# Reviewing a minibinder against a Zhihengliuella ImmA/IrrE family metallo-endopeptidase

The covered surface of this ImmA/IrrE family metallo-endopeptidase consisted mainly of strands and an adjoining loop, with hydrophobic side chains bordered by charged ones. A helical, 63-residue minibinder lay across it, its tail running along one strand.

Target sequence: MLVKEAAKLDAEQVLNTYWDGNFPVDVNGIAKKMGVEVFDSILASDISGYIVKRPGEPAEIHVATDHVPTRKRFTVAHELGHFVERTTRAGDDDFGYVEKRGGKRTLQEFYADEFAGHVLMPQKDVDKMGREGKKPFEMAKAFGVSLDAMMVRLRRLHADA

Starting binder: FEGLPKEDRKELERLRRKYVRAARRGNIKKAKKYFNQAIEIILKYPGKISQITDFTKEVKKPI

The predicted pose of the binder on its target:
């Protein structure tokens, strides 16, 4: 199975299980339902967030406290991707990921970005908004993501078509 | 910071104390600086990334 296909399937399963169907997608609420705690923290200027999991303890997602809400939401979704990949596919209960801006080079980072895109901007709803004639900035507002994130999503979905 | 070399443990303890003080005083710029210095040490030991949460535990805020 390709990494991008795994990320899509896993995101759809998470949405089917925990999402209330409203936009913007409540990723903090989804994380809490999965037993993952979410925190604001003061981090280094080039770090958007991190996730840690220790045996016998809930996983913790930390997001940079001074990032704007759309960026925080993407960070939570990205870190939740690491949680899902580690726990459901790798069976790992002792891990940590810290992401520096511009340092994304691994398959695990690619998975987490694909996962975040599918969770925050579900393909079915992107397609529906496209059929309704919504422009990218309108979609970005509805999904609660930056215009840049929306444009990346649209390009990736178009490439898969 | 268990399992790290003694010199790194000492520096991480020092940085953690400075980080917590800066964070509680609202000095965000200093807090970020100390966090960055700590993470540069921790990143030398990939298996110890989870220890970063010992650094934030006193000042993290639940969402």
């Amino acid at each position: 199975m390709l990494v991008k296909e795994a990320a899509k399937l896993d995101a759809e399963q998470v949405l089917n299980t925990y999402w209330d169907g409203n936009f913007p997608v409540d990723v903090n609420g989804i994380a809490k339902k999965m037993g993952v705690e979410v925190f604001d923290s003061i981090l280094a200027s080039d770090i958007s967030g991190y996730i840690v999991k220790r045996p016998g303890e809930p996983a913790e997602i930390h997001v940079a406290t001074d990032h704007v809400p759309t960026r925080k939401r993407f960070t939570v979704a990205h870190e939740l991707g690491h949680f899902v990949e580690r726990t459901t596919r790798a069976g790992d209960d002792d891990f940590g990921y810290v992401e520096k801006r511009g340092g994304k080079r691994t398959l695990q980072e690619f998975y987490a970005d694909e996962f975040a895109g599918h969770v925050l901007m579900p393909q079915k709803d992107v397609d529906k908004m496209g059929r309704e004639g919504k422009k990218p900035f309108e979609m970005a507002k509805a999904f609660g993501v930056s215009l840049d994130a929306m444009m990346v999503r649209l390009r990736r979905l178009h490439a898969d078509a | 910071f268990e399992g790290l070399p003694k010199e790194d443990r000492k520096e991480l303890e020092r940085l953690r104390r400075k980080y917590v003080r800066a964070a509680r005083r609202g000095n965000i710029k200093k807090a970020k600086k100390y966090f960055n210095q700590a993470i540069e040490i921790i990143l030398k030991y990939p298996g110890k990334i989870s220890q970063i949460t010992d650094f934030t535990k006193e000042v993290k805020k639940p969402i």

All structures and effects on binding were computed, and none was tested experimentally. Each candidate was made from, and compared with, the best design so far, called the parent. Replacements were always in the binder, and target residues are identified as such.

## Y19T+I52V

In the starting design, Y19 lay against target I42 and hydrogen-bonded to its backbone, while I52 touched target Y50. Predicted affinity fell sharply. V52 still reached target Y50, but T19 had no steady partner and A31 lost target I42. Threonine was probably too short to stand in for tyrosine, although its effect was not isolated.

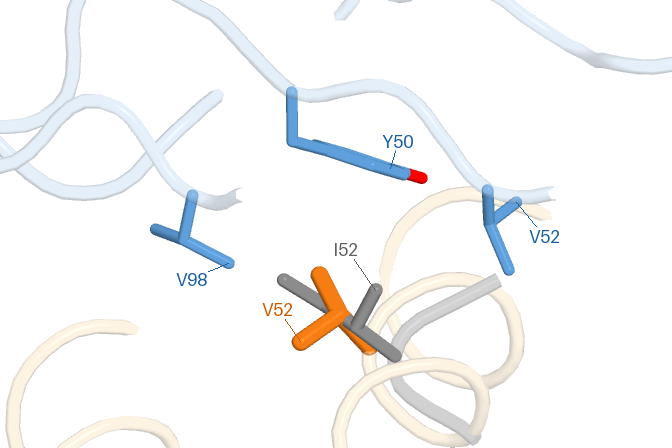
I52V beside target Y50, V52 and V98, with the old side chain gray, the new one orange and target residues blue. The close-ups each come from a single predicted structure, whose polar contacts are dashed; only those that persist from model to model count as bonds in the text.

## I49L+T56V

I49 touched only target G96, and T56 hydrogen-bonded to target Y50. Predicted affinity rose, and this candidate became the parent. L49 spread across target V52, G96, Y97 and V98, whereas V56 barely reached the target. Leucine branches farther from the backbone, and its wider packing may have outweighed the lost hydrogen bonding.

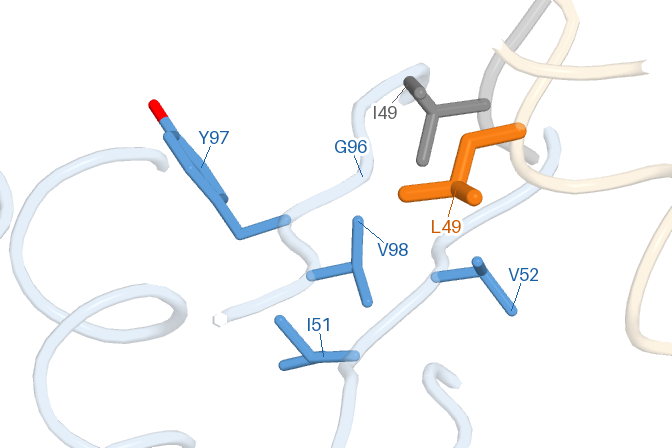
I49L with target V52, G96, Y97 and V98.

## Y19I+L49W

Y19 held target I42, and L49 covered target V52 and G96 through V98. The modelled interface deteriorated severely, leaving no reliable binding position from which to read contacts. Loss of the tyrosine hydroxyl or crowding by tryptophan could have contributed.

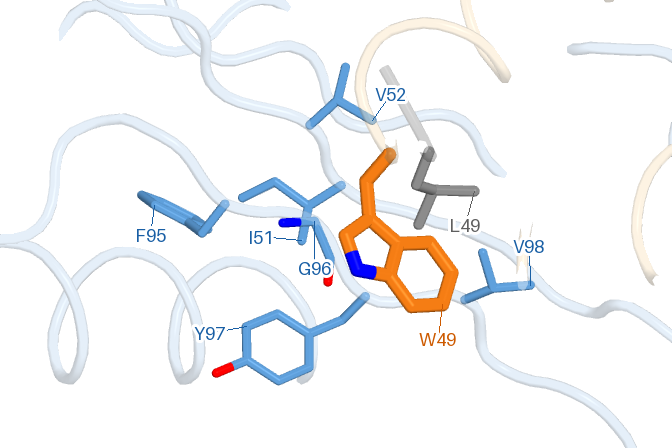
L49W near target V52 and F95 through V98.

## Y19I+L49Y+S50A

Y19 bonded to target I42, L49 lay along target G96 through V98, and S50 touched target V52 and R54. Predicted affinity decreased greatly. The binder could not be placed with confidence, so contacts offered no explanation, though Y19I was shared with the preceding candidate.

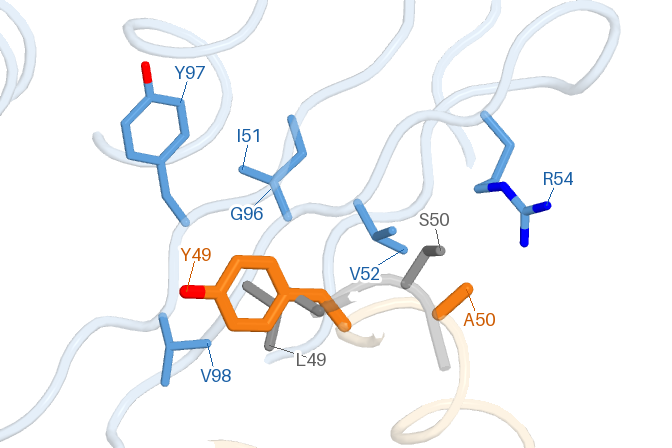
L49Y+S50A near target V52, R54 and G96 through V98.

## A31T+I39V+I52V

A31 rested on target I42, I39 on target I47 and V98, and I52 on target Y50. A large fall in predicted affinity followed. The new residues kept those partners, but packing was lost between Y19 and target I42 and between L49 and target V52. Added bulk at 31 and shorter side chains elsewhere may have shifted the helices.

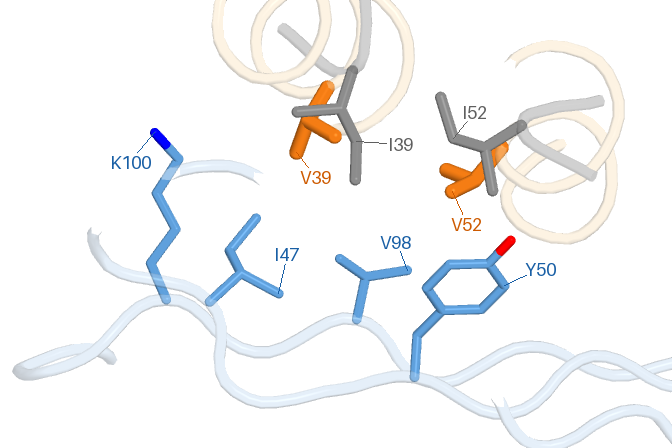
I39V+I52V with target I47, Y50 and V98.

## I39E+I52E+I63E

I39 contacted target I47 and V98, I52 met target Y50, and I63 lay along target V38 through D40. Predicted affinity fell steeply. E39 formed a salt bridge with target K100 but left its former partners, E52 made little contact, and E63 sat near the like-charged target D40. Lost hydrophobic packing and repulsion probably outweighed the new bridge.

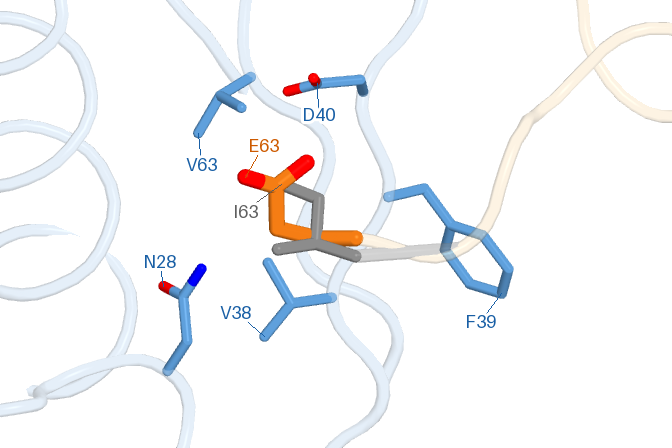
I63E beside target V38, F39 and D40.

## S50G+I52L+I63Q

S50 touched target V52 and R54, I52 touched target Y50, and I63 paired its backbone with target V38. The modelled interface improved, and all three replacements were carried forward. G50 kept a backbone bond to target R54, and L52 stayed on target Y50. Q63 preserved the pairing and added hydrogen bonds to target N28 and D40, suggesting that a neutral amide suited this polar edge.

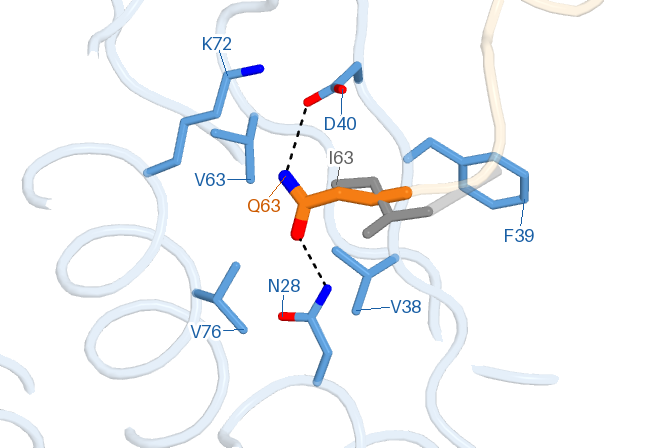
I63Q with target N28, V38, F39 and D40.

## K32F+F35Y+L52M

K32 formed a salt bridge with target D66, F35 contacted target L43, A44 and Y50, and L52 also met target Y50. Predicted affinity decreased sharply. F32 lay along target I42 through S45 without the bridge, and Y35 lost target Y50, although M52 gained a backbone bond to it. The extra loop packing apparently could not offset the losses.

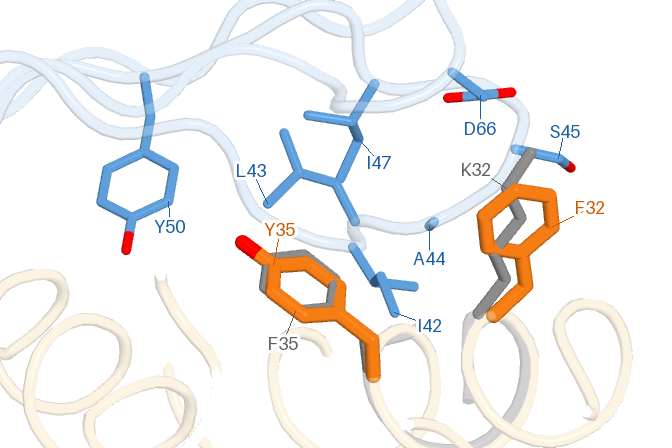
K32F+F35Y near target I42 through S45, Y50 and D66.

## A23E+L49I

A23 grazed target I42, while L49 spanned target G96 through V98. Predicted affinity fell. E23 gained packing against target I42, but I49 reached only target G96, as it had originally. This supported a preference for leucine without excluding a cost from the glutamate.

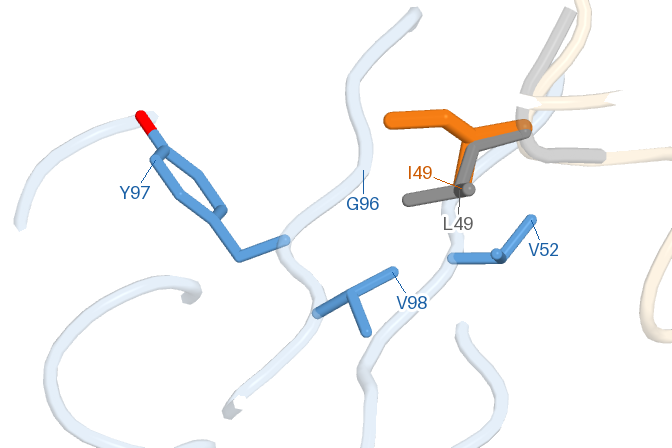
L49I beside target G96, Y97 and V98.

## L52Y+D54K

L52 leaned on target Y50, and D54 formed a salt bridge with target R54. The modelled interface deteriorated. Y52 found no stable contact, K54 placed a positive charge beside target R54, and K60 lost its bridge to target E60. Both charge repulsion and a poorly fitting ring were plausible causes.

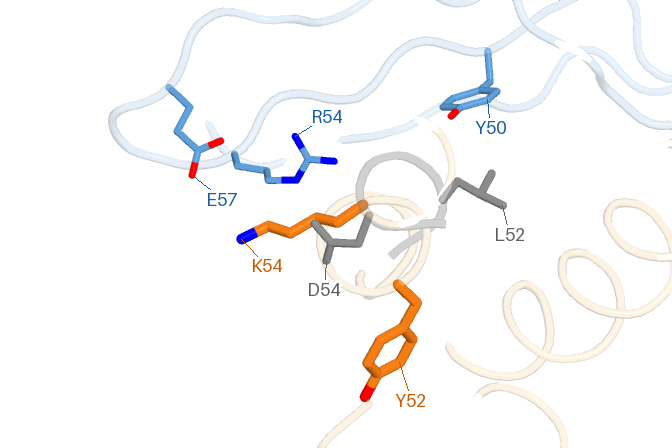
L52Y+D54K with target Y50 and R54.

## L52Y+T53V

L52 contacted target Y50, while T53 only brushed target Y50, V52, E60 and H62. Predicted affinity fell markedly. Yet Y52 retained target Y50, and V53 packed against target V52 and E60, so the contacts did not readily explain the decrease.

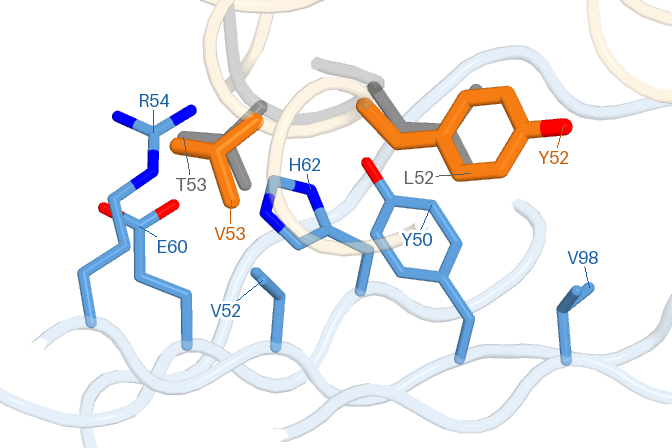
L52Y+T53V among target Y50, V52, E60 and H62.

## K32D+L43F

K32 paired with target D66, and binder L43 scarcely reached target V98. The result was a large decrease in predicted affinity. D32 hydrogen-bonded to target S45 and F43 met target V98, but the salt bridge vanished, as did packing by A31 and N36 on the target loop. An acid probably suited the neighborhood of target D66 poorly.

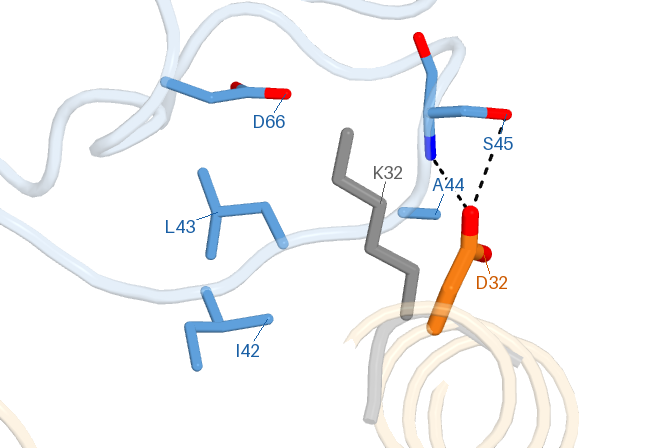
K32D near target A44, S45 and D66.

## T53N+K60R+K61I

T53 sat loosely near target Y50, E60 and H62, K60 formed a salt bridge with target E60, and K61 paired its backbone with target D40. Predicted affinity increased, making this the new parent. N53 hydrogen-bonded to target Y50, E60 and H62, and L52 gained a backbone bond to target Y50, although Q63 lost target N28. Because R60 and I61 kept their predecessors' contacts, the amide's network was the likeliest contributor, though it was not tested alone.

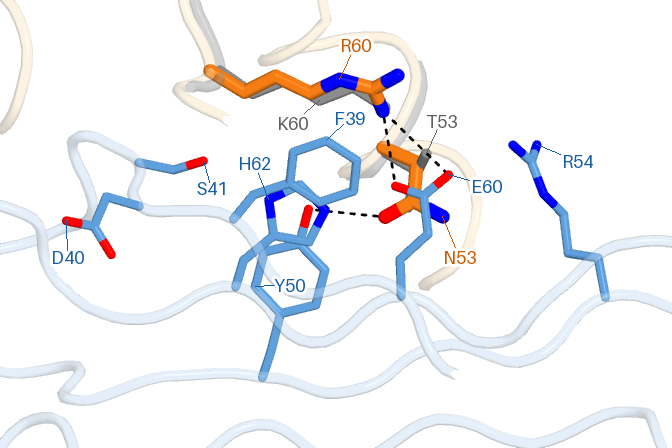
T53N+K60R with target F39, Y50, E60 and H62.

## K32G+L49V+L52E

K32 engaged target L43, S45 and D66, L49 covered target G96 and V98, and L52 held target Y50. The modelled interface deteriorated greatly. G32 lost the salt bridge and hardly met the loop, V49 lost target V98, and E52 touched target Y50 without the backbone bond. Shorter side chains and a charge against the aromatic ring may all have been costly.

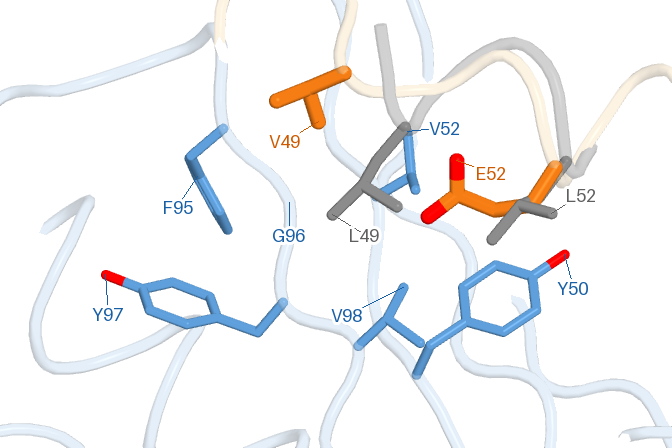
L49V+L52E near target Y50, G96 and V98.

## N36A+Q63N

N36 touched target A44, while Q63 bonded to target V38 and D40. Predicted affinity was essentially unchanged, and the parent was retained. A36 made only slight contact, whereas N63 kept the tail's bonds and added one to target N28. Either both replacements were tolerated or their effects cancelled.

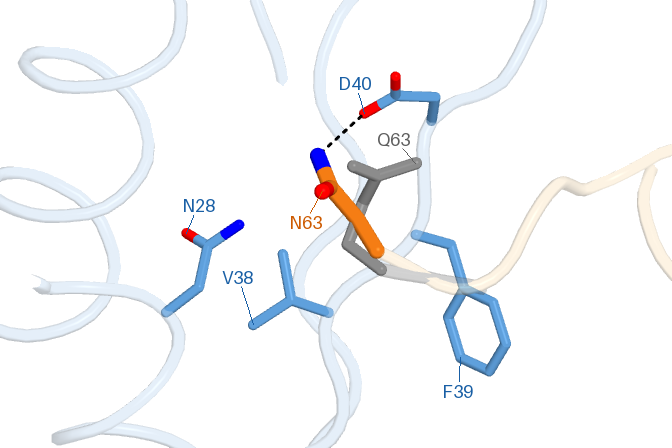
Q63N with target N28, V38, F39 and D40.

## F35L+L49P+L52F

F35 rested on target L43 and A44, L49 on target G96 and V98, and L52 on target Y50. Predicted affinity fell far below the parent's. Those partners remained, but F52 lacked the backbone bond to target Y50 and touched target V98, which I39 lost. Proline's rigid backbone or the redistributed aromatic bulk may have disturbed the fit.

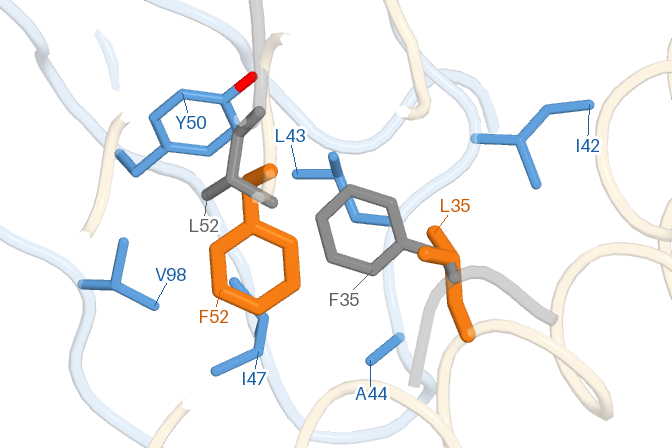
F35L+L52F near target L43, A44, Y50 and V98.

## Y19I+N36W+D54W

Y19 bonded to target I42, N36 met target A44, and D54 paired with target R54. Predicted affinity decreased steeply, and no dependable arrangement of the complex emerged. The new side chains could reproduce neither the tyrosine's hydrogen bond nor the salt bridge, but the cause remained uncertain.

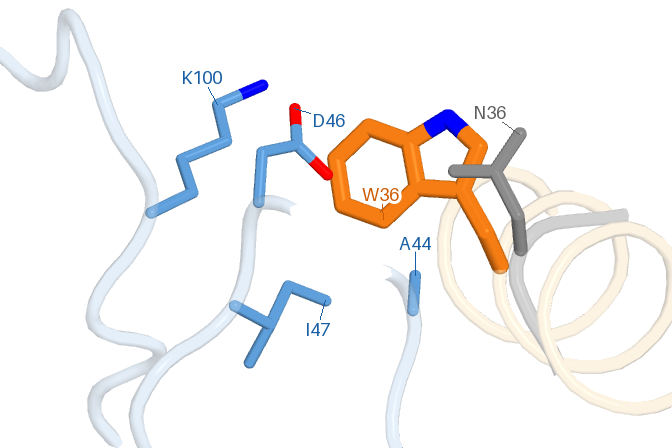
N36W near target A44, D46, I47 and K100.

## N53F+D54S+R60K

N53 bonded to target Y50, E60 and H62, while D54 and R60 formed salt bridges with target R54 and E60, respectively. Predicted affinity decreased. F53 packed against target V52, R54 and E60 without the hydrogen bonds, S54 had no lasting contact, and K60 kept its bridge. Nonpolar packing seemed an incomplete substitute for the polar interactions.

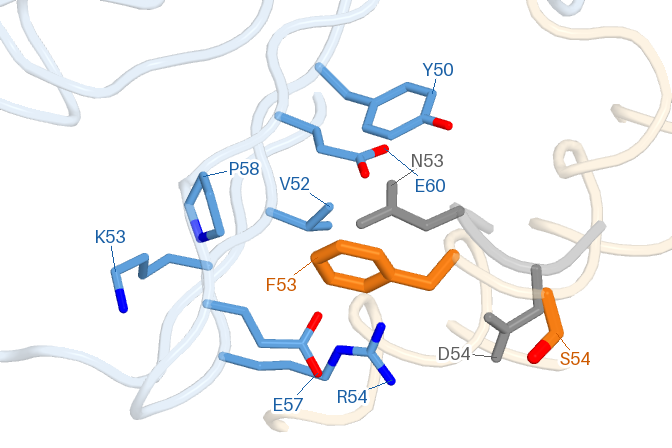
N53F+D54S among target Y50, V52, R54 and E60.

## The best design and what the predictions favored

The best design carried I49L+S50G+I52L+T53N+T56V+K60R+K61I+I63Q. Its interface was modelled with confidence, and its predicted affinity was far above that of the starting binder.

Final binder: FEGLPKEDRKELERLRRKYVRAARRGNIKKAKKYFNQAIEIILKYPGKLGQLNDFVKEVRIPQ

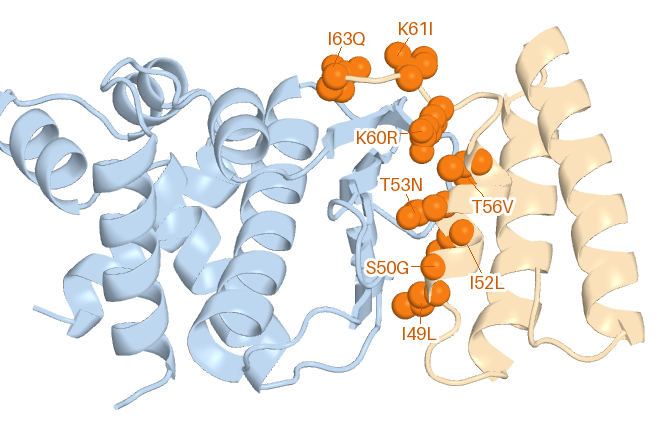
The final complex, with the target pale blue, the binder pale orange and side chains that differ from the start as orange spheres.

Because replacements always came in groups, the preferences of single positions remained inferences. Along the target loop, the predictions favored tyrosine at binder position 19 to reach target I42, lysine at 32 opposite target D66, and phenylalanine at 35 against target L43 and A44. Over target I47, Y50 and V98, they favored full-sized aliphatic side chains: isoleucine at 39 and leucine at 49 and 52.

At the polar border, they favored asparagine at 53 among target Y50, E60 and H62, an acid at 54 facing target R54, and a basic residue at 60 facing target E60. The preferred tail paired its backbone with target V38 and D40 and ended in a neutral amide, glutamine or asparagine. The predictions argued against shortening Y19, removing or reversing the charges at 32 and 54, putting aromatic rings at 49 or 52, and placing acids at 39, 52 or 63.